The target is a phage tail assembly protein, or possibly one domain of it.

Target sequence: MSHQIQIYRSIPLQFPIKDGEGKDITELKIRRAKVADIKQMSNFKGTDADKEIYMLSLLTGLVPEDFDAMDIADYAKVQAALADMQKGK

Starting nanobody, numbered sequentially along the chain: DVQLQASGGGSVQAGGSLRLSCVASQNINNFPFMGWYRQVPGSQRERVALIYGGHIRSAGSVEGRFTISRDNAKNSIYLQMNNLKPEDSAVYYCRAKGPEQYWGQGTQVTVSS

Here is the predicted structure of the unmutated complex.
Amino acid sequence: MSHQIQIYRSIPLQFPIKDGEGKDITELKIRRAKVADIKQMSNFKGTDADKEIYMLSLLTGLVPEDFDAMDIADYAKVQAALADMQKGK
Amino acid sequence: DVQLQASGGGSVQAGGSLRLSCVASQNINNFPFMGWYRQVPGSQRERVALIYGGHIRSAGSVEGRFTISRDNAKNSIYLQMNNLKPEDSAVYYCRAKGPEQYWGQGTQVTVSS
């Protein structure tokens, strides 16, 4: 998919996690959500938590499994970023 | 409970191909997240290729060489492995995740120089 500059927020992780190749992930780059992302989240089978994690995977480029290893304090920062975006910030 | 049966492993020369299969005992529509992982003795299990919500993600080391696919009618996922290298030698495990997660027993892949 050939694309123009994406606007995103960088969220540093206090407790790094490993990607699928064993490299440290020390920050996330999260793009703004679109209505299409909400539609994909709504169609994803799972609990509300699974659906939220699925949408965050679309926005950050991480896989859902990566969020399972994330510290709850860092996850809270990611949730706050998404909430800010819903307010236009 | 759900059982996953992985098969298709074997021995092959470098540059060769293999196709792994993983058959689930239940409808795989129950598992929005499935994938292939591998483990070399003495190392941690690593992700190879994942399929979830219509998306596919592969490890950088296998990108362009391995292709994961899903066939709901056969309750199966597959891993087509092309241009195999000795460093691809490992036990390959399939995984299915929904509300709970399940692992297959693994199938050995051995790639000779």

All structures and outcomes here are computed predictions, and none has been measured in an experiment.

Problem: The binder's Tyr52, in CDR2, packs against the target's Tyr54, Val63 and Pro64. Is predicted binding diminished in the Y52R mutant?

Solution: Yes, diminished, and the mutant cannot be placed reliably on the target. A flexible, charged arginine probably suits this largely nonpolar patch less well than a flat ring. Tyr52 stays.

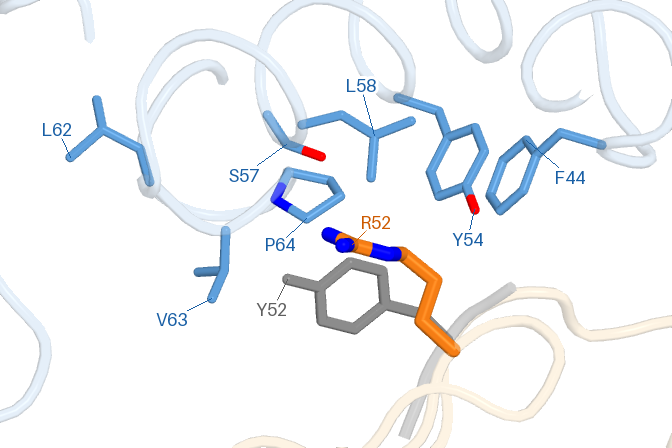
Y52R near the target's Tyr54, Val63 and Pro64, with the old side chain gray, the new one orange and target residues blue. These views use one predicted model apiece and draw its polar contacts as dashes; a bond that most other predictions lack is treated as absent in the text.

Problem: Y52L puts a nonpolar, aliphatic side chain in place of that same ring. Good idea or bad idea for binding?

Solution: Bad idea; predicted binding drops, and the pose is again uncertain. Hydrophobicity alone seems insufficient, which suggests that the ring's shape matters. Tyr52 is kept.

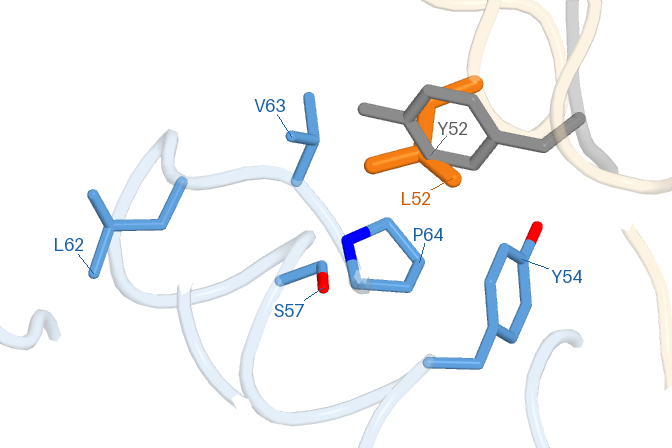
Y52L beside the target's Tyr54, Val63 and Pro64.

Problem: In CDR2, His55 hydrogen-bonds to the target's Tyr54 and rests against Tyr54 and Leu58. The binder's Arg57 hydrogen-bonds to the target's Gly61 backbone and lies against Val63. Is H55L+R57K likely to harm binding?

Solution: No, it is predicted to be neutral. Lys57 reproduces arginine's contacts, while Leu55 keeps the target's Leu58 but loses Tyr54. The histidine's hydrogen bond may be dispensable, though the paired change could mask a cost. Neither mutation is carried forward.

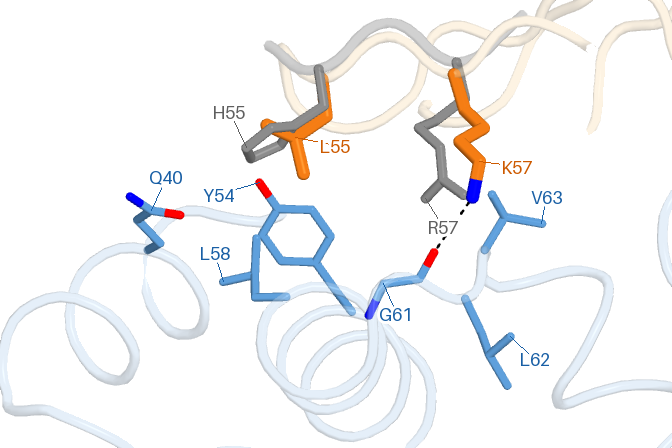
H55L+R57K with the target's Tyr54, Leu58, Gly61 and Val63.

Problem: Leu50, in the binder's CDR2, sits against the target's Val63. Does L50F diminish predicted binding?

Solution: Yes, and no dependable pose emerges. Phenylalanine is also nonpolar, but its larger, rigid ring may not fit here. Leu50 remains.

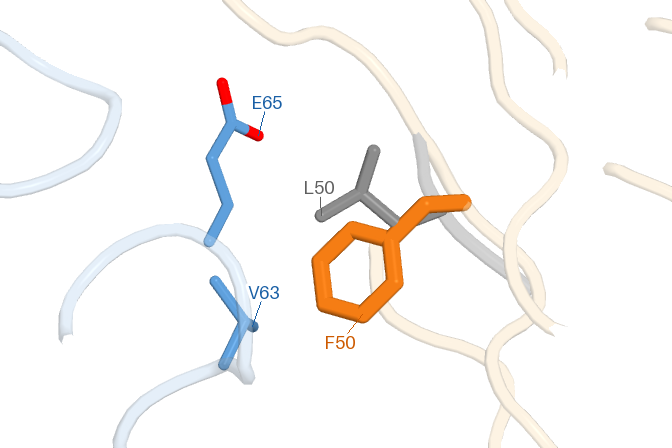
L50F near the target's Val63 and Glu65.

Problem: Pro32, in CDR1, contacts Phe44 and Lys45 in a target loop. Is P32L a good or a bad idea?

Solution: A good idea; predicted affinity rises. Leu32 keeps the target's Phe44, gives up Lys45, and reaches Asp50 and Pro64 on helices. The longer nonpolar side chain probably fills space that proline leaves open. This becomes the best design so far.

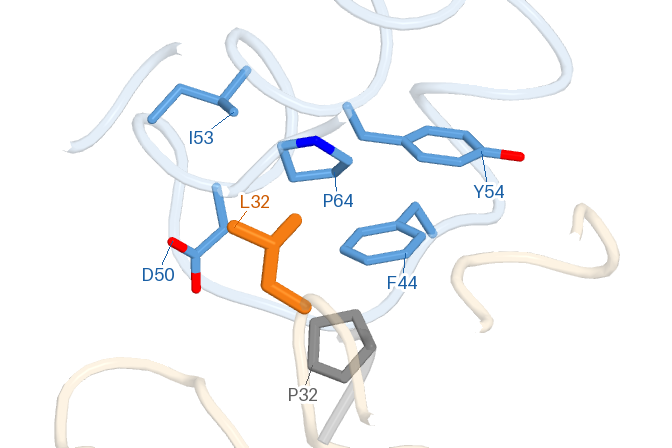
P32L among the target's Phe44, Asp50, Ile53, Tyr54 and Pro64.

Problem: The binder's Phe31, in CDR1, grazes the target's Phe44, and Gly53, in CDR2, makes a backbone hydrogen bond to the target's Tyr54. Is F31L+G53N likely to be harmful?

Solution: Yes, it is predicted to harm binding, and its placement is unreliable. Asparagine could crowd a close backbone approach, or the Phe31 ring could support its own loop; the two effects cannot be separated. Both mutations are dropped.

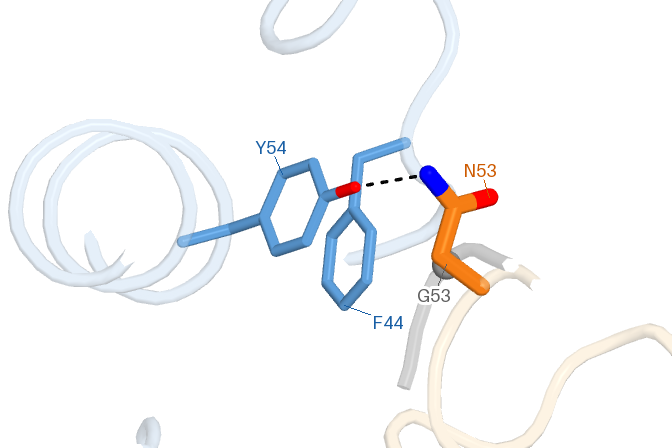
G53N beside the target's Phe44 and Tyr54.

Problem: Ala59, in CDR2, only brushes the target's Glu21, while Lys97, in CDR3, forms a salt bridge with the target's Asp68. Is predicted binding diminished by A59H+K97H?

Solution: Yes, greatly, with no trustworthy pose. Histidine is shorter than lysine and mostly uncharged at neutral pH, so it probably cannot sustain the salt bridge. Added bulk at 59 may also contribute. Neither mutation is kept.

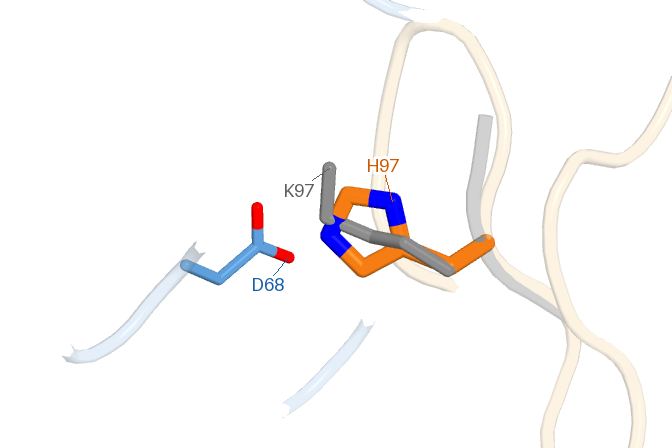
K97H next to the target's Asp68.

Problem: R57S shortens the binder side chain that reaches the target's Gly61 backbone and Val63. Good idea or bad?

Solution: Neither, really. Predicted binding holds steady, although Ser57 loses the hydrogen bond and only skims Val63. These contacts apparently add little, consistent with the earlier lysine mutant. The best design so far keeps Arg57.

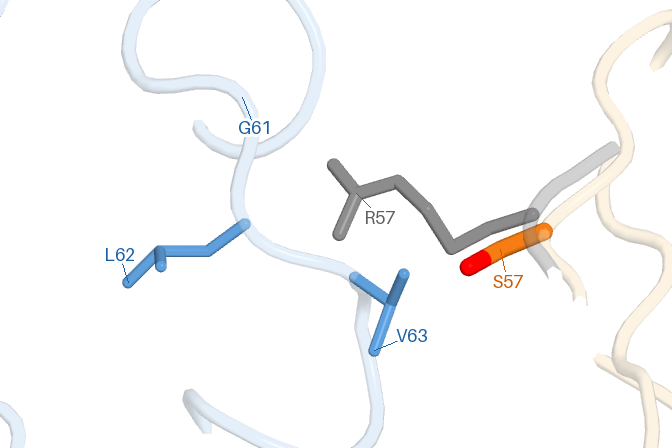
R57S with the target's Gly61, Leu62 and Val63.

Problem: Phe33, in CDR1, lies against the target's helical Pro64 and Glu65. Is F33P likely to hurt binding?

Solution: Yes, the predicted harm is large, and the binder's position becomes uncertain. Proline removes the aromatic surface and restricts the backbone, and either could disturb the fit. Phe33 is retained.

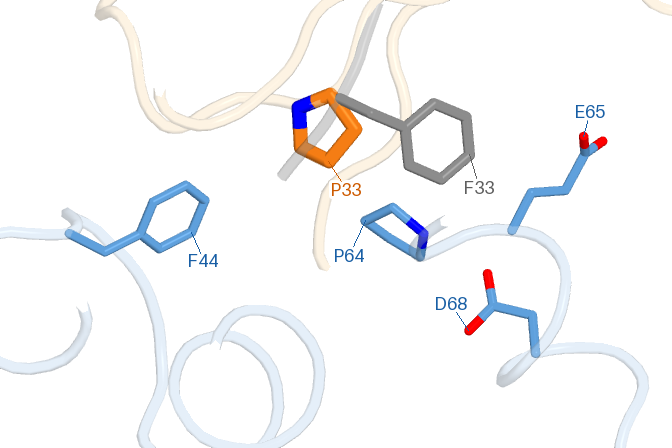
F33P near the target's Pro64, Glu65 and Asp68.

Problem: The binder's Lys97 pairs with the target's Asp68. Is predicted binding diminished in the K97R mutant?

Solution: No; it is enhanced. Arg97 keeps that salt bridge and adds another to the target's Asp50. Its longer reach and broad, positive guanidinium group probably let it serve both carboxylates. K97R joins P32L in the best design so far.

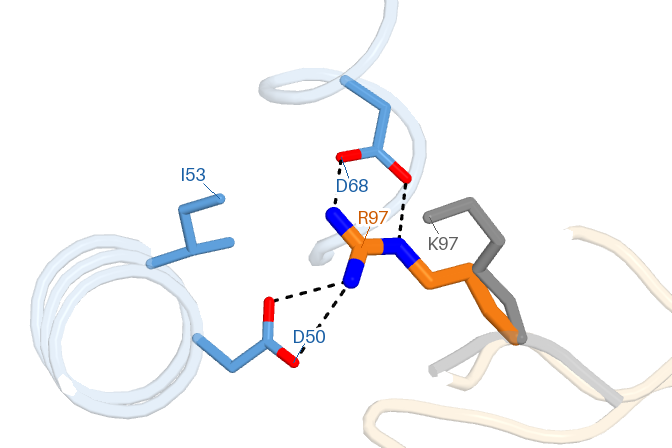
K97R with the target's Asp50, Ile53 and Asp68.

Problem: A59G removes the methyl group from the binder residue that brushes the target's Glu21. Is that good or bad for binding?

Solution: Neither; predicted binding stays about level. Gly59 makes the same faint contact, so the methyl group seems to contribute little. Ala59 stays.

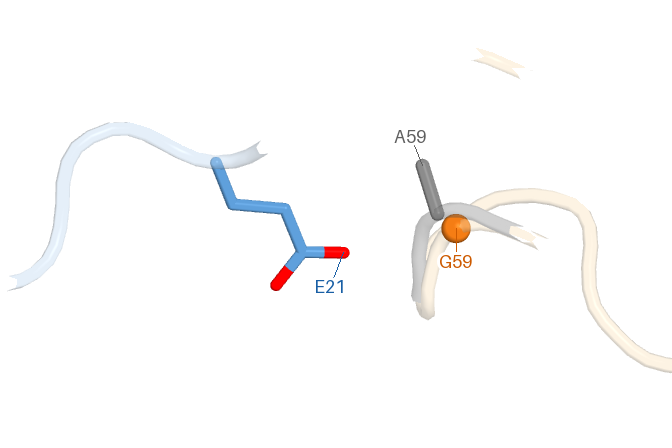
A59G beside the target's Glu21.

Problem: The binder's Leu32 now nestles among the target's Phe44, Asp50, Ile53, Tyr54 and Pro64, and Gly53 lightly touches the target's Phe44 and Tyr54. Is L32N+G53V likely to be harmful?

Solution: Yes, severely so in the prediction, which finds no convincing pose. Asparagine brings a polar amide into mostly nonpolar surroundings, and valine adds branching where there was no side chain. Either could be responsible, and both are discarded.

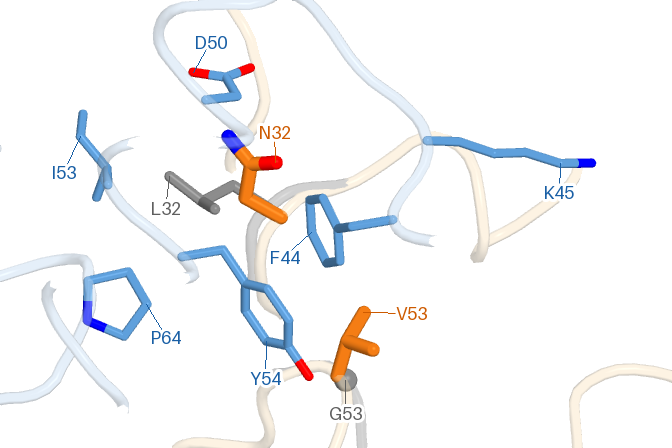
L32N+G53V among the target's Phe44, Asp50, Ile53, Tyr54 and Pro64.

Problem: Asn30, in CDR1, makes slight contact with the target's Lys45. Does N30I diminish predicted binding?

Solution: No, it is about unchanged. Ile30 grazes the target's Phe44, Lys45 and Gly46, while the binder's framework Arg47 loses its packing against the target's Gly20. Position 30 probably lies too near the rim for a nonpolar group to gain much. The mutation is not adopted.

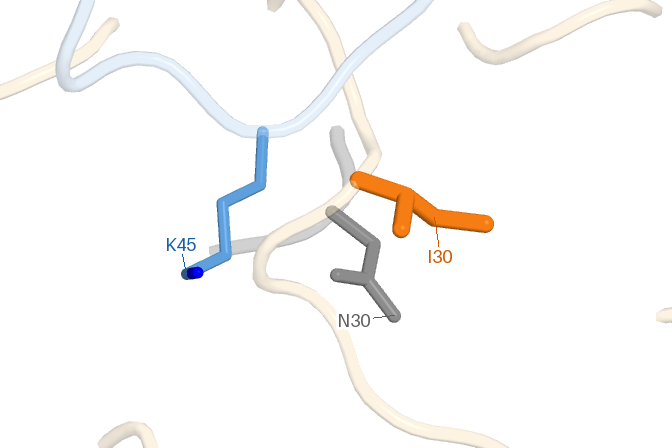
N30I near the target's Lys45.

Problem: L32F enlarges the binder side chain enclosed by the target's Phe44, Asp50, Ile53, Tyr54 and Pro64. Good idea or bad idea?

Solution: Bad idea; predicted binding falls sharply, and the pose is in doubt. Since leucine improves on proline but phenylalanine fares far worse, the pocket seems to have a size or shape limit. Leu32 remains.

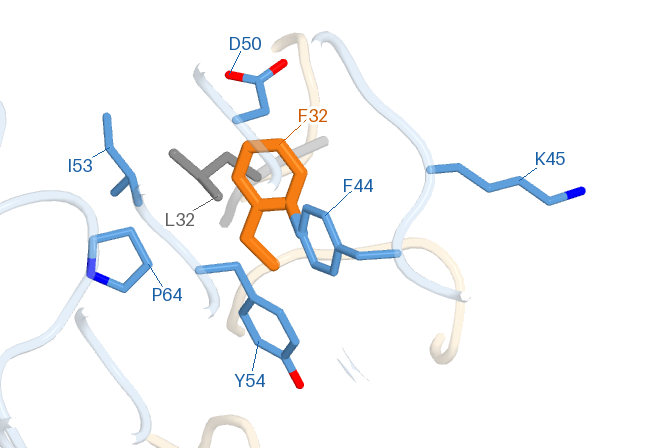
L32F among the target's Phe44, Asp50, Ile53, Tyr54 and Pro64.

Problem: F33L swaps the binder's ring on the target's Pro64 and Glu65 for a smaller nonpolar group. Is it likely to harm binding?

Solution: Yes, the predicted loss is large. Leu33 holds on to Pro64 but not Glu65, and the binder's Leu32 loses the target's Ile53. Elsewhere, His55 regains a hydrogen bond to the target's Tyr54 and Arg97 packs against Asp68, so the contacts do not fully explain the size of the drop. Together with the proline result, it suggests that position 33 needs an aromatic ring. Phe33 is kept.

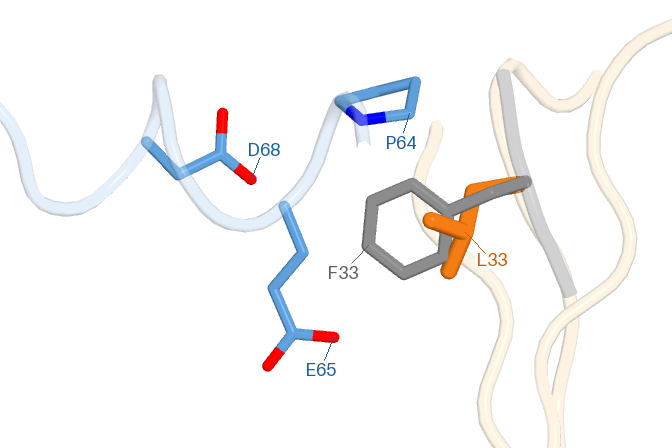
F33L with the target's Pro64, Glu65 and Asp68.

Problem: Asn29, in CDR1, just reaches the target's Lys45, and Phe33 covers the target's Pro64 and Glu65. Is predicted binding diminished by N29D+F33Y?

Solution: No; it is enhanced. Asp29 forms a salt bridge with Lys45, and Tyr33 preserves the ring's packing while hydrogen-bonding to the target's Asp68. The binder's His55 also recovers its hydrogen bond to the target's Tyr54. Both mutations plausibly help, but neither can be credited alone. Both are carried forward.

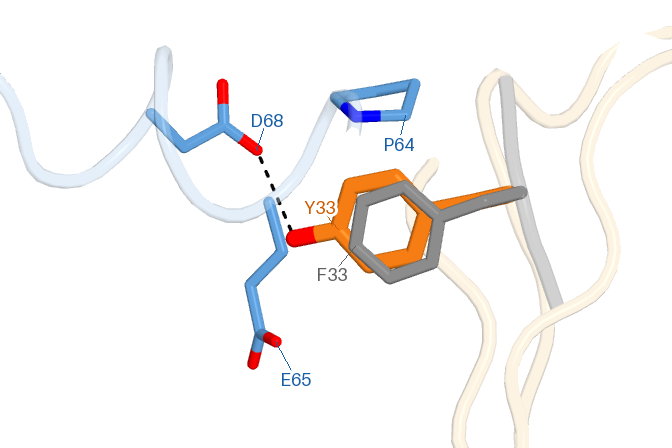
F33Y with the target's Pro64, Glu65 and Asp68.

The best design overall carries N29D+P32L+F33Y+K97R. It is predicted to bind far better than the starting nanobody, with moderate confidence in the modelled interface.

Final sequence: DVQLQASGGGSVQAGGSLRLSCVASQNIDNFLYMGWYRQVPGSQRERVALIYGGHIRSAGSVEGRFTISRDNAKNSIYLQMNNLKPEDSAVYYCRARGPEQYWGQGTQVTVSS

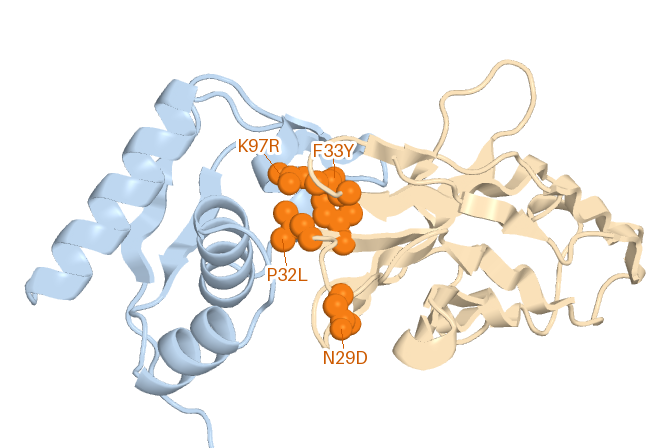
The whole final complex, with the target pale blue, the binder pale orange and the side chains that differ from the start as orange spheres.

For this target, the predictions favor closely fitted nonpolar packing bordered by complementary charges. The binder's position 32 suits a medium-sized leucine among the target's Phe44, Ile53 and Pro64. Position 33 favors an aromatic ring over Pro64 and Glu65, position 52 a tyrosine against Tyr54, Val63 and Pro64, and position 50 a leucine on Val63.

The target's acidic Asp50 and Asp68 favor arginine at binder position 97. Its Glu65 is met by the binder's Tyr37, Arg47 and Arg95, which persist in the final design but are never mutated. Aspartate at 29, facing the target's Lys45, and a tyrosine hydroxyl at 33, facing Asp68, are favored as a pair.

Binder positions 30 and 57 appear tolerant, as does shrinking 59. The predictions argue against phenylalanine at 32 or 50 and against losing the rings at 33 or 52. Replacing Gly53 or putting histidine at 97 also looks risky, although that evidence comes only from double mutants.